Researcher: A glutamate sits in a loop of the target, with basic side chains from the antibody gathered around it. The target is a DUF2642 domain-containing protein from Bacillaceae, possibly just one domain of it, and the binder is an Fv.

The target sequence is MSEYKHDYKHDHKHDHKKCKGIEDILRKLPPNSAVAGVYVNGGLVPLAAFSNLCDCLAYFIDEAGQVYVINVDSIDLIAFGEADVD

The starting Fv is VH: QVHLVQSGAEVKEPGSSVTVSCKASGGTFSLGAASWVRQAPGQGLEWMGGINLILDTTTSAQRFQGRVTFTADESTTTVYMDLSSLRSDDTAVYYCARQEIVEPDPNVYRTTNHSLSWGQGTLVTVSS VL: EIVMTQSPATLSLSSGERATLSCRASRSVKKYLAWYQQKPGQAPRLLIYDASTRATGFSARFAGSGSGTEFTLTISSLQSEDSAIYYCQQLRSRGYWTFGQGTKVEIK

Folding the sequences together gives this model.
């Protein structure tokens, strides 16, 4: 919710409202929740788990231990579920 | 390209501790993640663990838990490995290996296993 | 823990011959497999990642193949500078690394 804002102090809270759906989903996910991937600008980013959400950035890990940092505003779709297991 | 420079060789007494440093240089910003691998004389590579600077997490191989600590100083782009309660079978060359951060998309950045740099190694000798 | 087993332990060949190195995982690592080259007195160098993609700075004489549990590194025409120990490494365990014990390649 945006209240009165001084121009100098105006922050990006209104911008966060634009991403409420995806951000709200991520905010409720526990760390290490299984995420098969996310779509960013129509391209699939394969992943394994969600780590955390901070300052409009979403943090994930893939199967090879690579850490992804993704602008929440750029996530089109979240694919839940686990990658293949042995 | 990132160059990793490790601290110099050390000779230590049994029961003491050692700190090996690994500084990144070469003009690009800091380590996204660093791993530590050691190699005893005439032996293979042994993973010890590492630190992820993006997540502020560490991982240690089970056999070193309780004895090894990984830390970082981002202002100097340096990571550290502290190994305590040294014994003669800890004599080895200790290597740091660094995963860089890449930006495949303006809205995505990640660590990468594909551009891994290695330090020159640090010989730690624990007297018997 | 995923155990990586390499064979043979030592491979002695003449210059120009084809070297074939094997790496087996105790369970599937999919394509998350790397090969390293280590020469005496030097740090390991990443040679192959994702099982088959060659790292920058290595000749096309080096080729990696395989997936799942069985992997192969081939050196198509051995040169004197290829004398080294080669290690395979699994990376499927989300940052937990496991190395094979190594294969030493020697030029007769």

Numbering runs sequentially along each chain. How does the site look?

Modeller: All structures and outcomes here are computed predictions, with no experimental measurement behind them. That glutamate is target E63, which faces the VL loops along with D84 and D86. VH CDR-H3 pairs backbone to backbone with the target strand carrying V67, V69 and N71, while CDR-H2 rests on target Y59 and V67.

Researcher: The first mutant is VH N113->A/VL Y32->F. N113, in CDR-H3, hydrogen bonds to target Q66 and the backbone of A64. Y32, in CDR-L1, lies against target E63 and A64 and hydrogen bonds to E63. What happens?

Modeller: Predicted binding is reduced. A113 keeps the backbone bond to Q66 and F32 keeps the packing, but the side-chain bonds to A64 and E63 disappear. Losing the amide, the hydroxyl or both could be responsible. The starting design stays as the current lead.

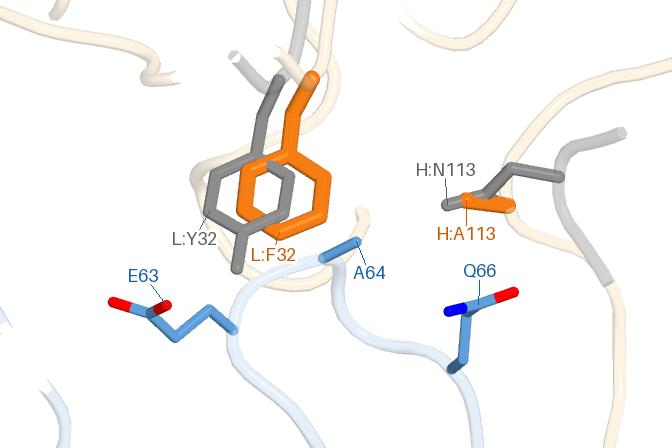
VH N113->A/VL Y32->F beside target E63, A64 and Q66, with old side chains gray, new ones orange and target residues blue. The close-ups each come from a single predicted structure, whose polar contacts are dashed; some don't hold up in repeat predictions, and the text doesn't count them.

Researcher: What about VH I54->T? This CDR-H2 isoleucine sits against target Y59 and V67.

Modeller: The mutant ranks lower. T54 touches the same residues, and VH N107 adds a hydrogen bond to target S74. Threonine probably suits this aromatic and aliphatic patch less well because it offers a hydroxyl and less nonpolar surface.

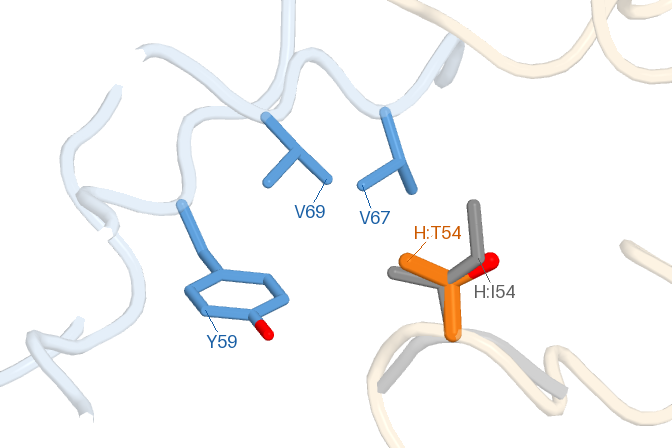
VH I54->T with target Y59, V67 and V69.

Researcher: VL R27, in CDR-L1, forms a salt bridge with target D86. How does R27->K fare?

Modeller: Predicted binding is essentially unchanged, and the mutation is not kept. K27 has no lasting contact with the target, while VL K30 gains a hydrogen bond to the backbone of D84. The bridge from position 27 seems dispensable, perhaps because it lies at the target's exposed end.

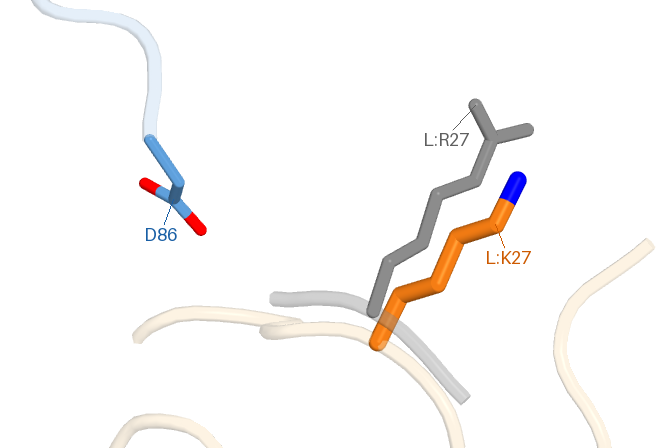
VL R27->K with target D86.

Researcher: Consider VH T111->R/VL S28->N. T111, in CDR-H3, bonds to the backbone of target V67 through both its main chain and its hydroxyl. S28, in CDR-L1, only grazes target D86.

Modeller: Together they are predicted to impair binding severely. The complex has no reliable modelled arrangement, so there are no new contacts to read. A long arginine might crowd the strand pairing, but this mutant cannot separate that from any effect of N28.

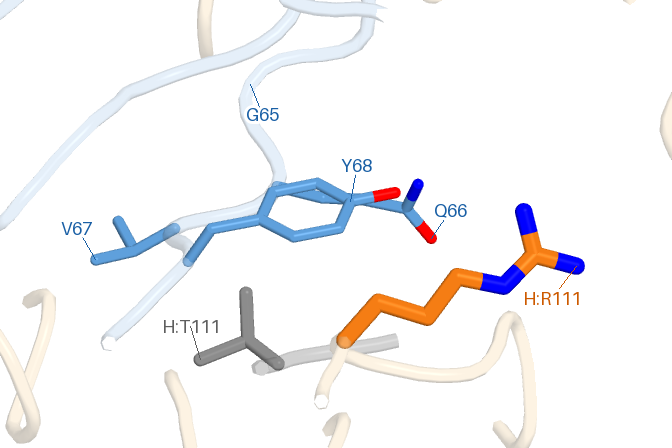
VH T111->R, overlaid on the earlier design's pose, with target G65, Q66, V67 and Y68.

Researcher: VH R110, also in CDR-H3, hydrogen bonds to target Q66 and leans on Y68. What does R110->L do?

Modeller: The modelled interaction gets weaker. Leucine contacts both Q66 and Y68, but its side chain cannot donate a hydrogen bond. VH T112 picks up a bond to Q66, apparently without making up the loss. Nonpolar contact alone seems insufficient here.

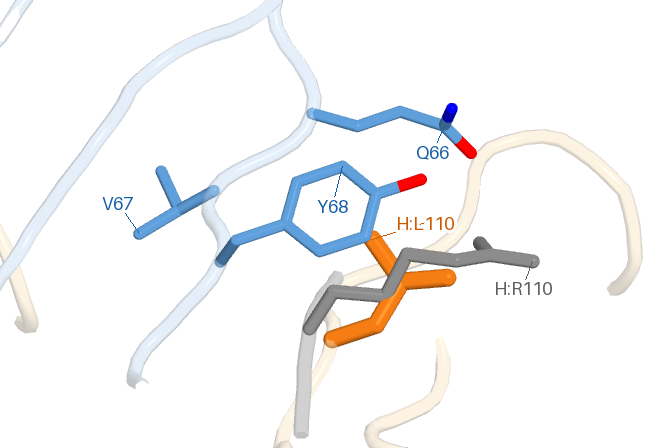
VH R110->L with target Q66, V67 and Y68.

Researcher: And VL Y32->T/G95->V? Y32 covers target E63 and A64 and bonds to E63, while G95, in CDR-L3, just brushes target A64 and G65.

Modeller: That mutant ranks far lower, and its placement on the target is uncertain. Threonine lacks the ring's reach, and valine adds bulk and backbone restrictions that glycine does not have. Either could disturb the fit around this target loop.

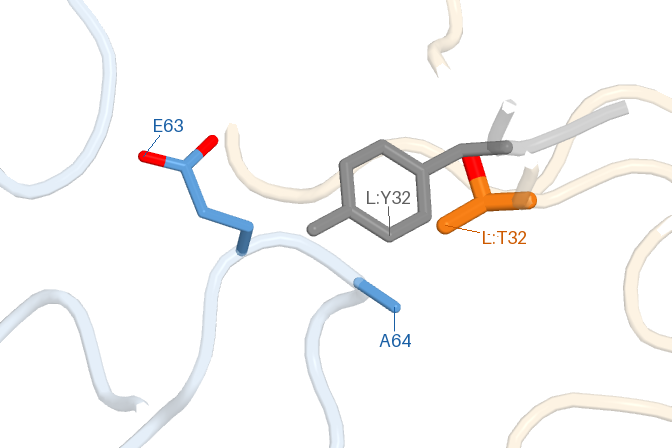
VL Y32->T with target E63 and A64.

Researcher: What about VH T111->D alone, replacing the threonine that bonds to the backbone of target V67?

Modeller: It is predicted to be strongly deleterious, with no dependable binding geometry. A change at 111 is therefore enough to upset the modelled complex. Aspartate ordinarily cannot donate a side-chain hydrogen bond, and it would hold a negative charge close to the paired backbones, where shedding water is probably costly.

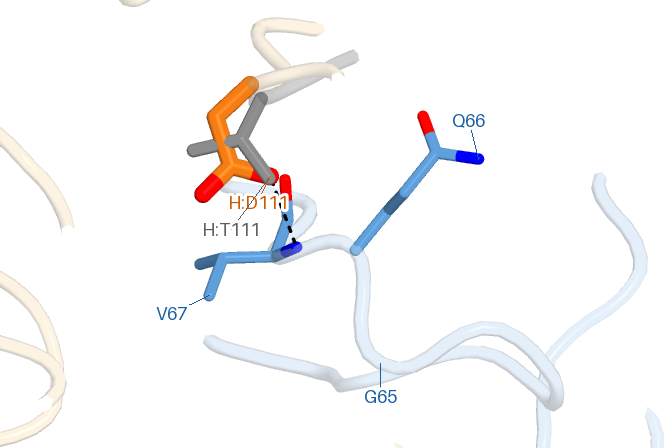
VH T111->D with target G65, Q66 and V67.

Researcher: Does VH T111->E, at that same contact with target V67, behave differently?

Modeller: Predicted binding is reduced, though less drastically. E111 retains the hydrogen bonding to V67 and lies against Q66 and V67. However, VH R110 loses its bond to Q66, and VH L55 loses touch with target Y59. The longer side chain may carry its charge clear of the backbone while still unsettling its neighbours. I infer that a compact, uncharged residue fits best.

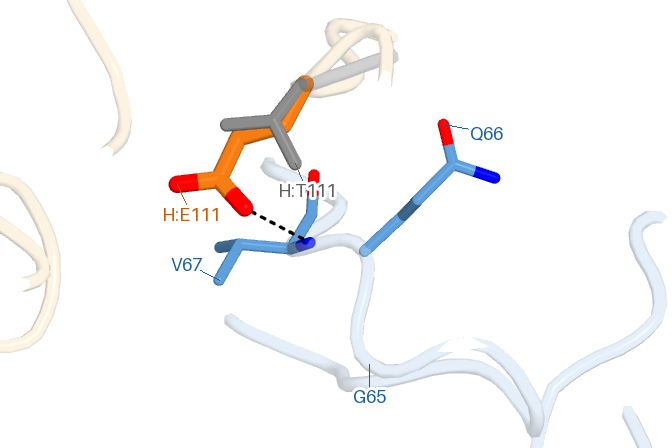
VH T111->E with target G65, Q66 and V67.

Researcher: VL L91, in CDR-L3, makes only glancing contact with target E63 and A64. What comes of L91->H?

Modeller: It is predicted to be neutral, so the current lead stands. Histidine forms a hydrogen bond to the backbone of A64, but VL Y32 loses its bond to E63 and VL R92 its salt bridge to D86. The gains and losses may simply cancel.

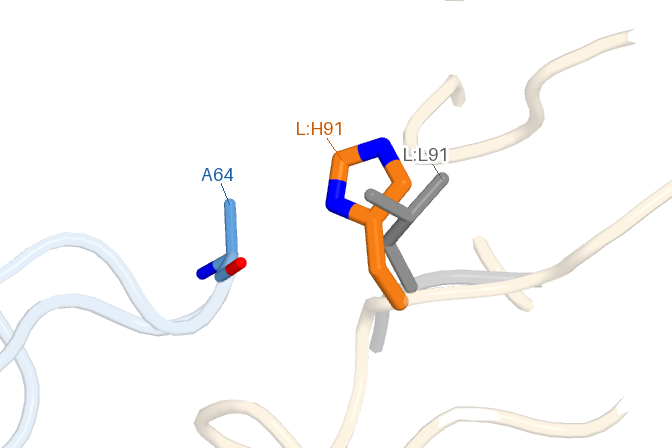
VL L91->H with target A64.

Researcher: How about VH R110->W, in place of the arginine that bonds to target Q66 and rests on Y68?

Modeller: This mutant ranks lower. Tryptophan lies against Y68 but makes no bond to Q66, and VH V108 loses its own contact with Y68. Taken with the leucine mutant, this suggests that arginine works by combining a flexible stem for packing with a polar tip for Q66.

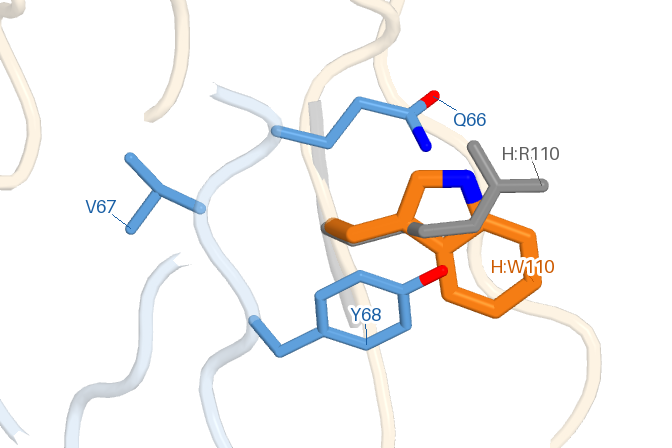
VH R110->W with target Q66, V67 and Y68.

Researcher: What does VH I54->L do, given the isoleucine's contacts with target Y59 and V67?

Modeller: Predicted binding is improved, and this mutant becomes the current lead. L54 keeps V67 and trades Y59 for V69, while VH Y109 gives up its packing against V69. Leucine is similarly hydrophobic but branches farther from the backbone, which may fit the two valines better. Contacts also shift around VH N107 and VL K30, so the cause may not be wholly local.

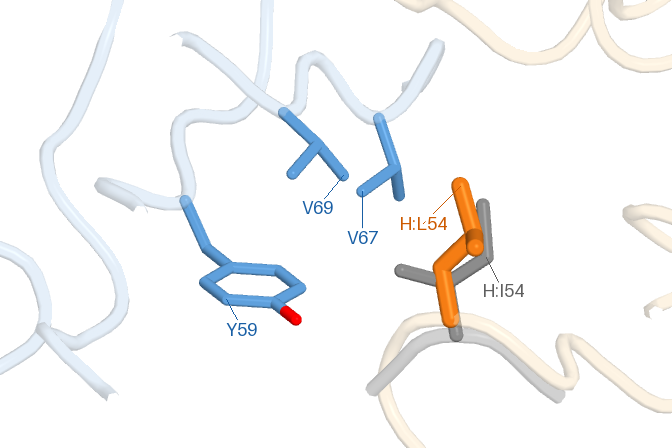
VH I54->L with target Y59, V67 and V69.

Researcher: In this lead, VL Y32 rests on target E63 and A64 without the hydrogen bond. What happens with Y32->N?

Modeller: The mutation is predicted to impair binding. Asparagine hardly reaches either residue. With no hydrogen bond there to lose, the likely cost is the ring's broad contact with the target loop.

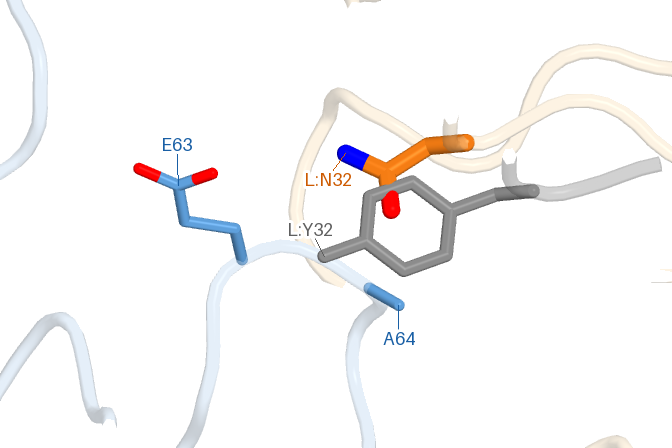
VL Y32->N with target E63 and A64.

Researcher: Take VH V108->S/VL Y32->R. V108, in CDR-H3, nestles among target V40, Y68 and I70, and Y32 again covers E63 and A64.

Modeller: The modelled interaction gets much weaker, and no trustworthy pose emerges. Serine would leave a hydrophobic patch poorly covered, and arginine replaces the ring with another positive charge among the basic VL residues. Both are plausible costs, but their shares are unknown.

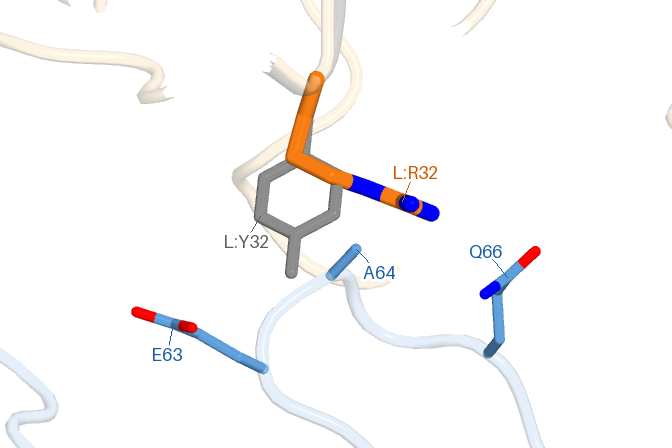
VL Y32->R, overlaid on the earlier design's pose, with target E63, A64 and Q66.

Researcher: What about VH L54->V/L116->D? L54 touches target V67 and V69, whereas L116, in CDR-H3, has no persistent target contact.

Modeller: The pair is predicted to be beneficial, and both mutations pass into the current lead. V54 sits against Y59 and V67, as the original isoleucine does, and D116 stays off the target. The contacts do not explain the gain, and neither mutation can take the credit alone. Valine does resemble threonine without the hydroxyl, consistent with a nonpolar preference at 54.

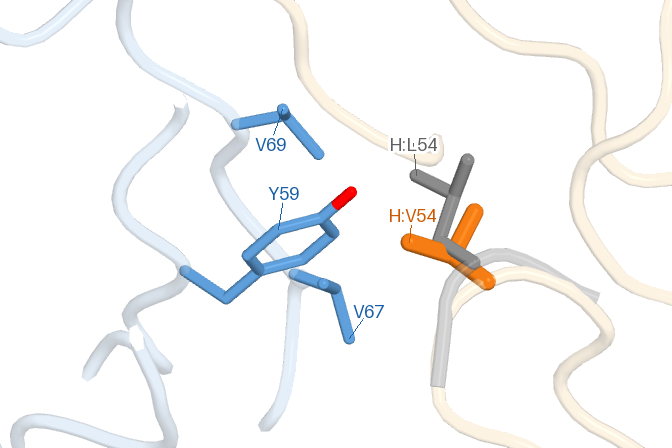
VH L54->V with target Y59, V67 and V69.

Researcher: VH Y109, in CDR-H3, now holds target V69 only through backbone hydrogen bonding. How does Y109->S fare?

Modeller: The modelled interaction gets stronger, making this the current lead. S109 preserves the pairing with V69. VH N107 gains a hydrogen bond to target N71, while VH T111 loses its side-chain bond to V67 but keeps the main-chain one. The ring has no steady packing role in the preceding lead, so removing it may let the loop settle more comfortably along the strand.

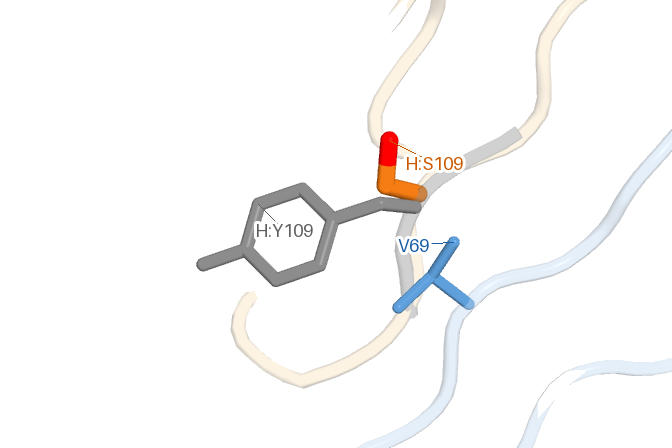
VH Y109->S with target V69.

Researcher: VH L55, in CDR-H2, contacts target Y59, I61 and V67. What does L55->I change?

Modeller: Predicted binding is about the same, and leucine stays. I55 keeps Y59 and V67 but no longer reaches I61. Either aliphatic shape seems able to cover the main part of this patch.

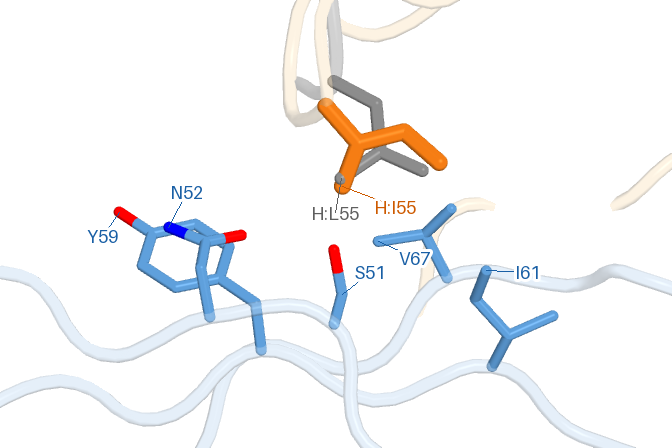
VH L55->I with target S51, N52, Y59, I61 and V67.

Researcher: Where does that leave the design?

Modeller: The best overall carries VH I54->V/Y109->S/L116->D with VL unchanged. It ranks far higher than the start and has a confidently predicted interface, though whether it really binds is unknown.

Its sequence is VH: QVHLVQSGAEVKEPGSSVTVSCKASGGTFSLGAASWVRQAPGQGLEWMGGINLVLDTTTSAQRFQGRVTFTADESTTTVYMDLSSLRSDDTAVYYCARQEIVEPDPNVSRTTNHSDSWGQGTLVTVSS VL: EIVMTQSPATLSLSSGERATLSCRASRSVKKYLAWYQQKPGQAPRLLIYDASTRATGFSARFAGSGSGTEFTLTISSLQSEDSAIYYCQQLRSRGYWTFGQGTKVEIK

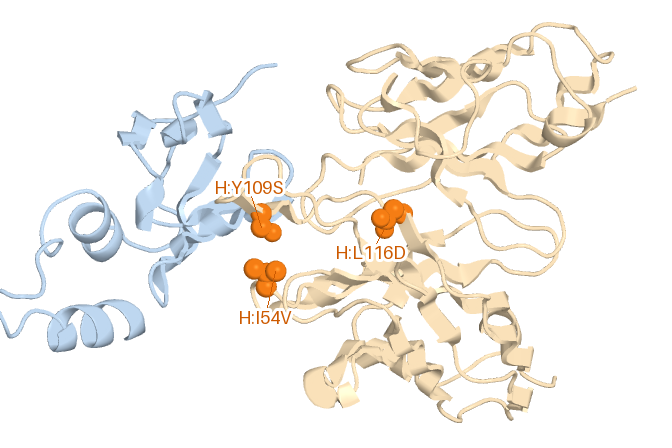
The final complex, with the target pale blue, the binder pale orange and side chains that differ from the start as orange spheres.

Researcher: So what does this target want from a binder?

Modeller: The predictions favor a CDR-H3 that pairs with target V67, V69 and N71 through VH T111, S109 and N107. They favor compact, uncharged threonine at 111, serine over tyrosine at 109, and arginine at 110 to engage target Q66 and Y68. VH 54 and 55 suit aliphatic side chains against target Y59 and V67. VH V108 covers a hydrophobic patch and VH N113 bonds to the target loop, though the evidence for each comes only from paired mutations.

In VL, the predictions favor keeping the Y32 ring over target E63 and A64. Basic VL K30 and R92 meet the acidic cluster of E63, D84 and D86, although neither is varied here. The changes to avoid are a charge at VH 111, leucine or tryptophan at VH 110, polar threonine at VH 54 and a small side chain at VL 32.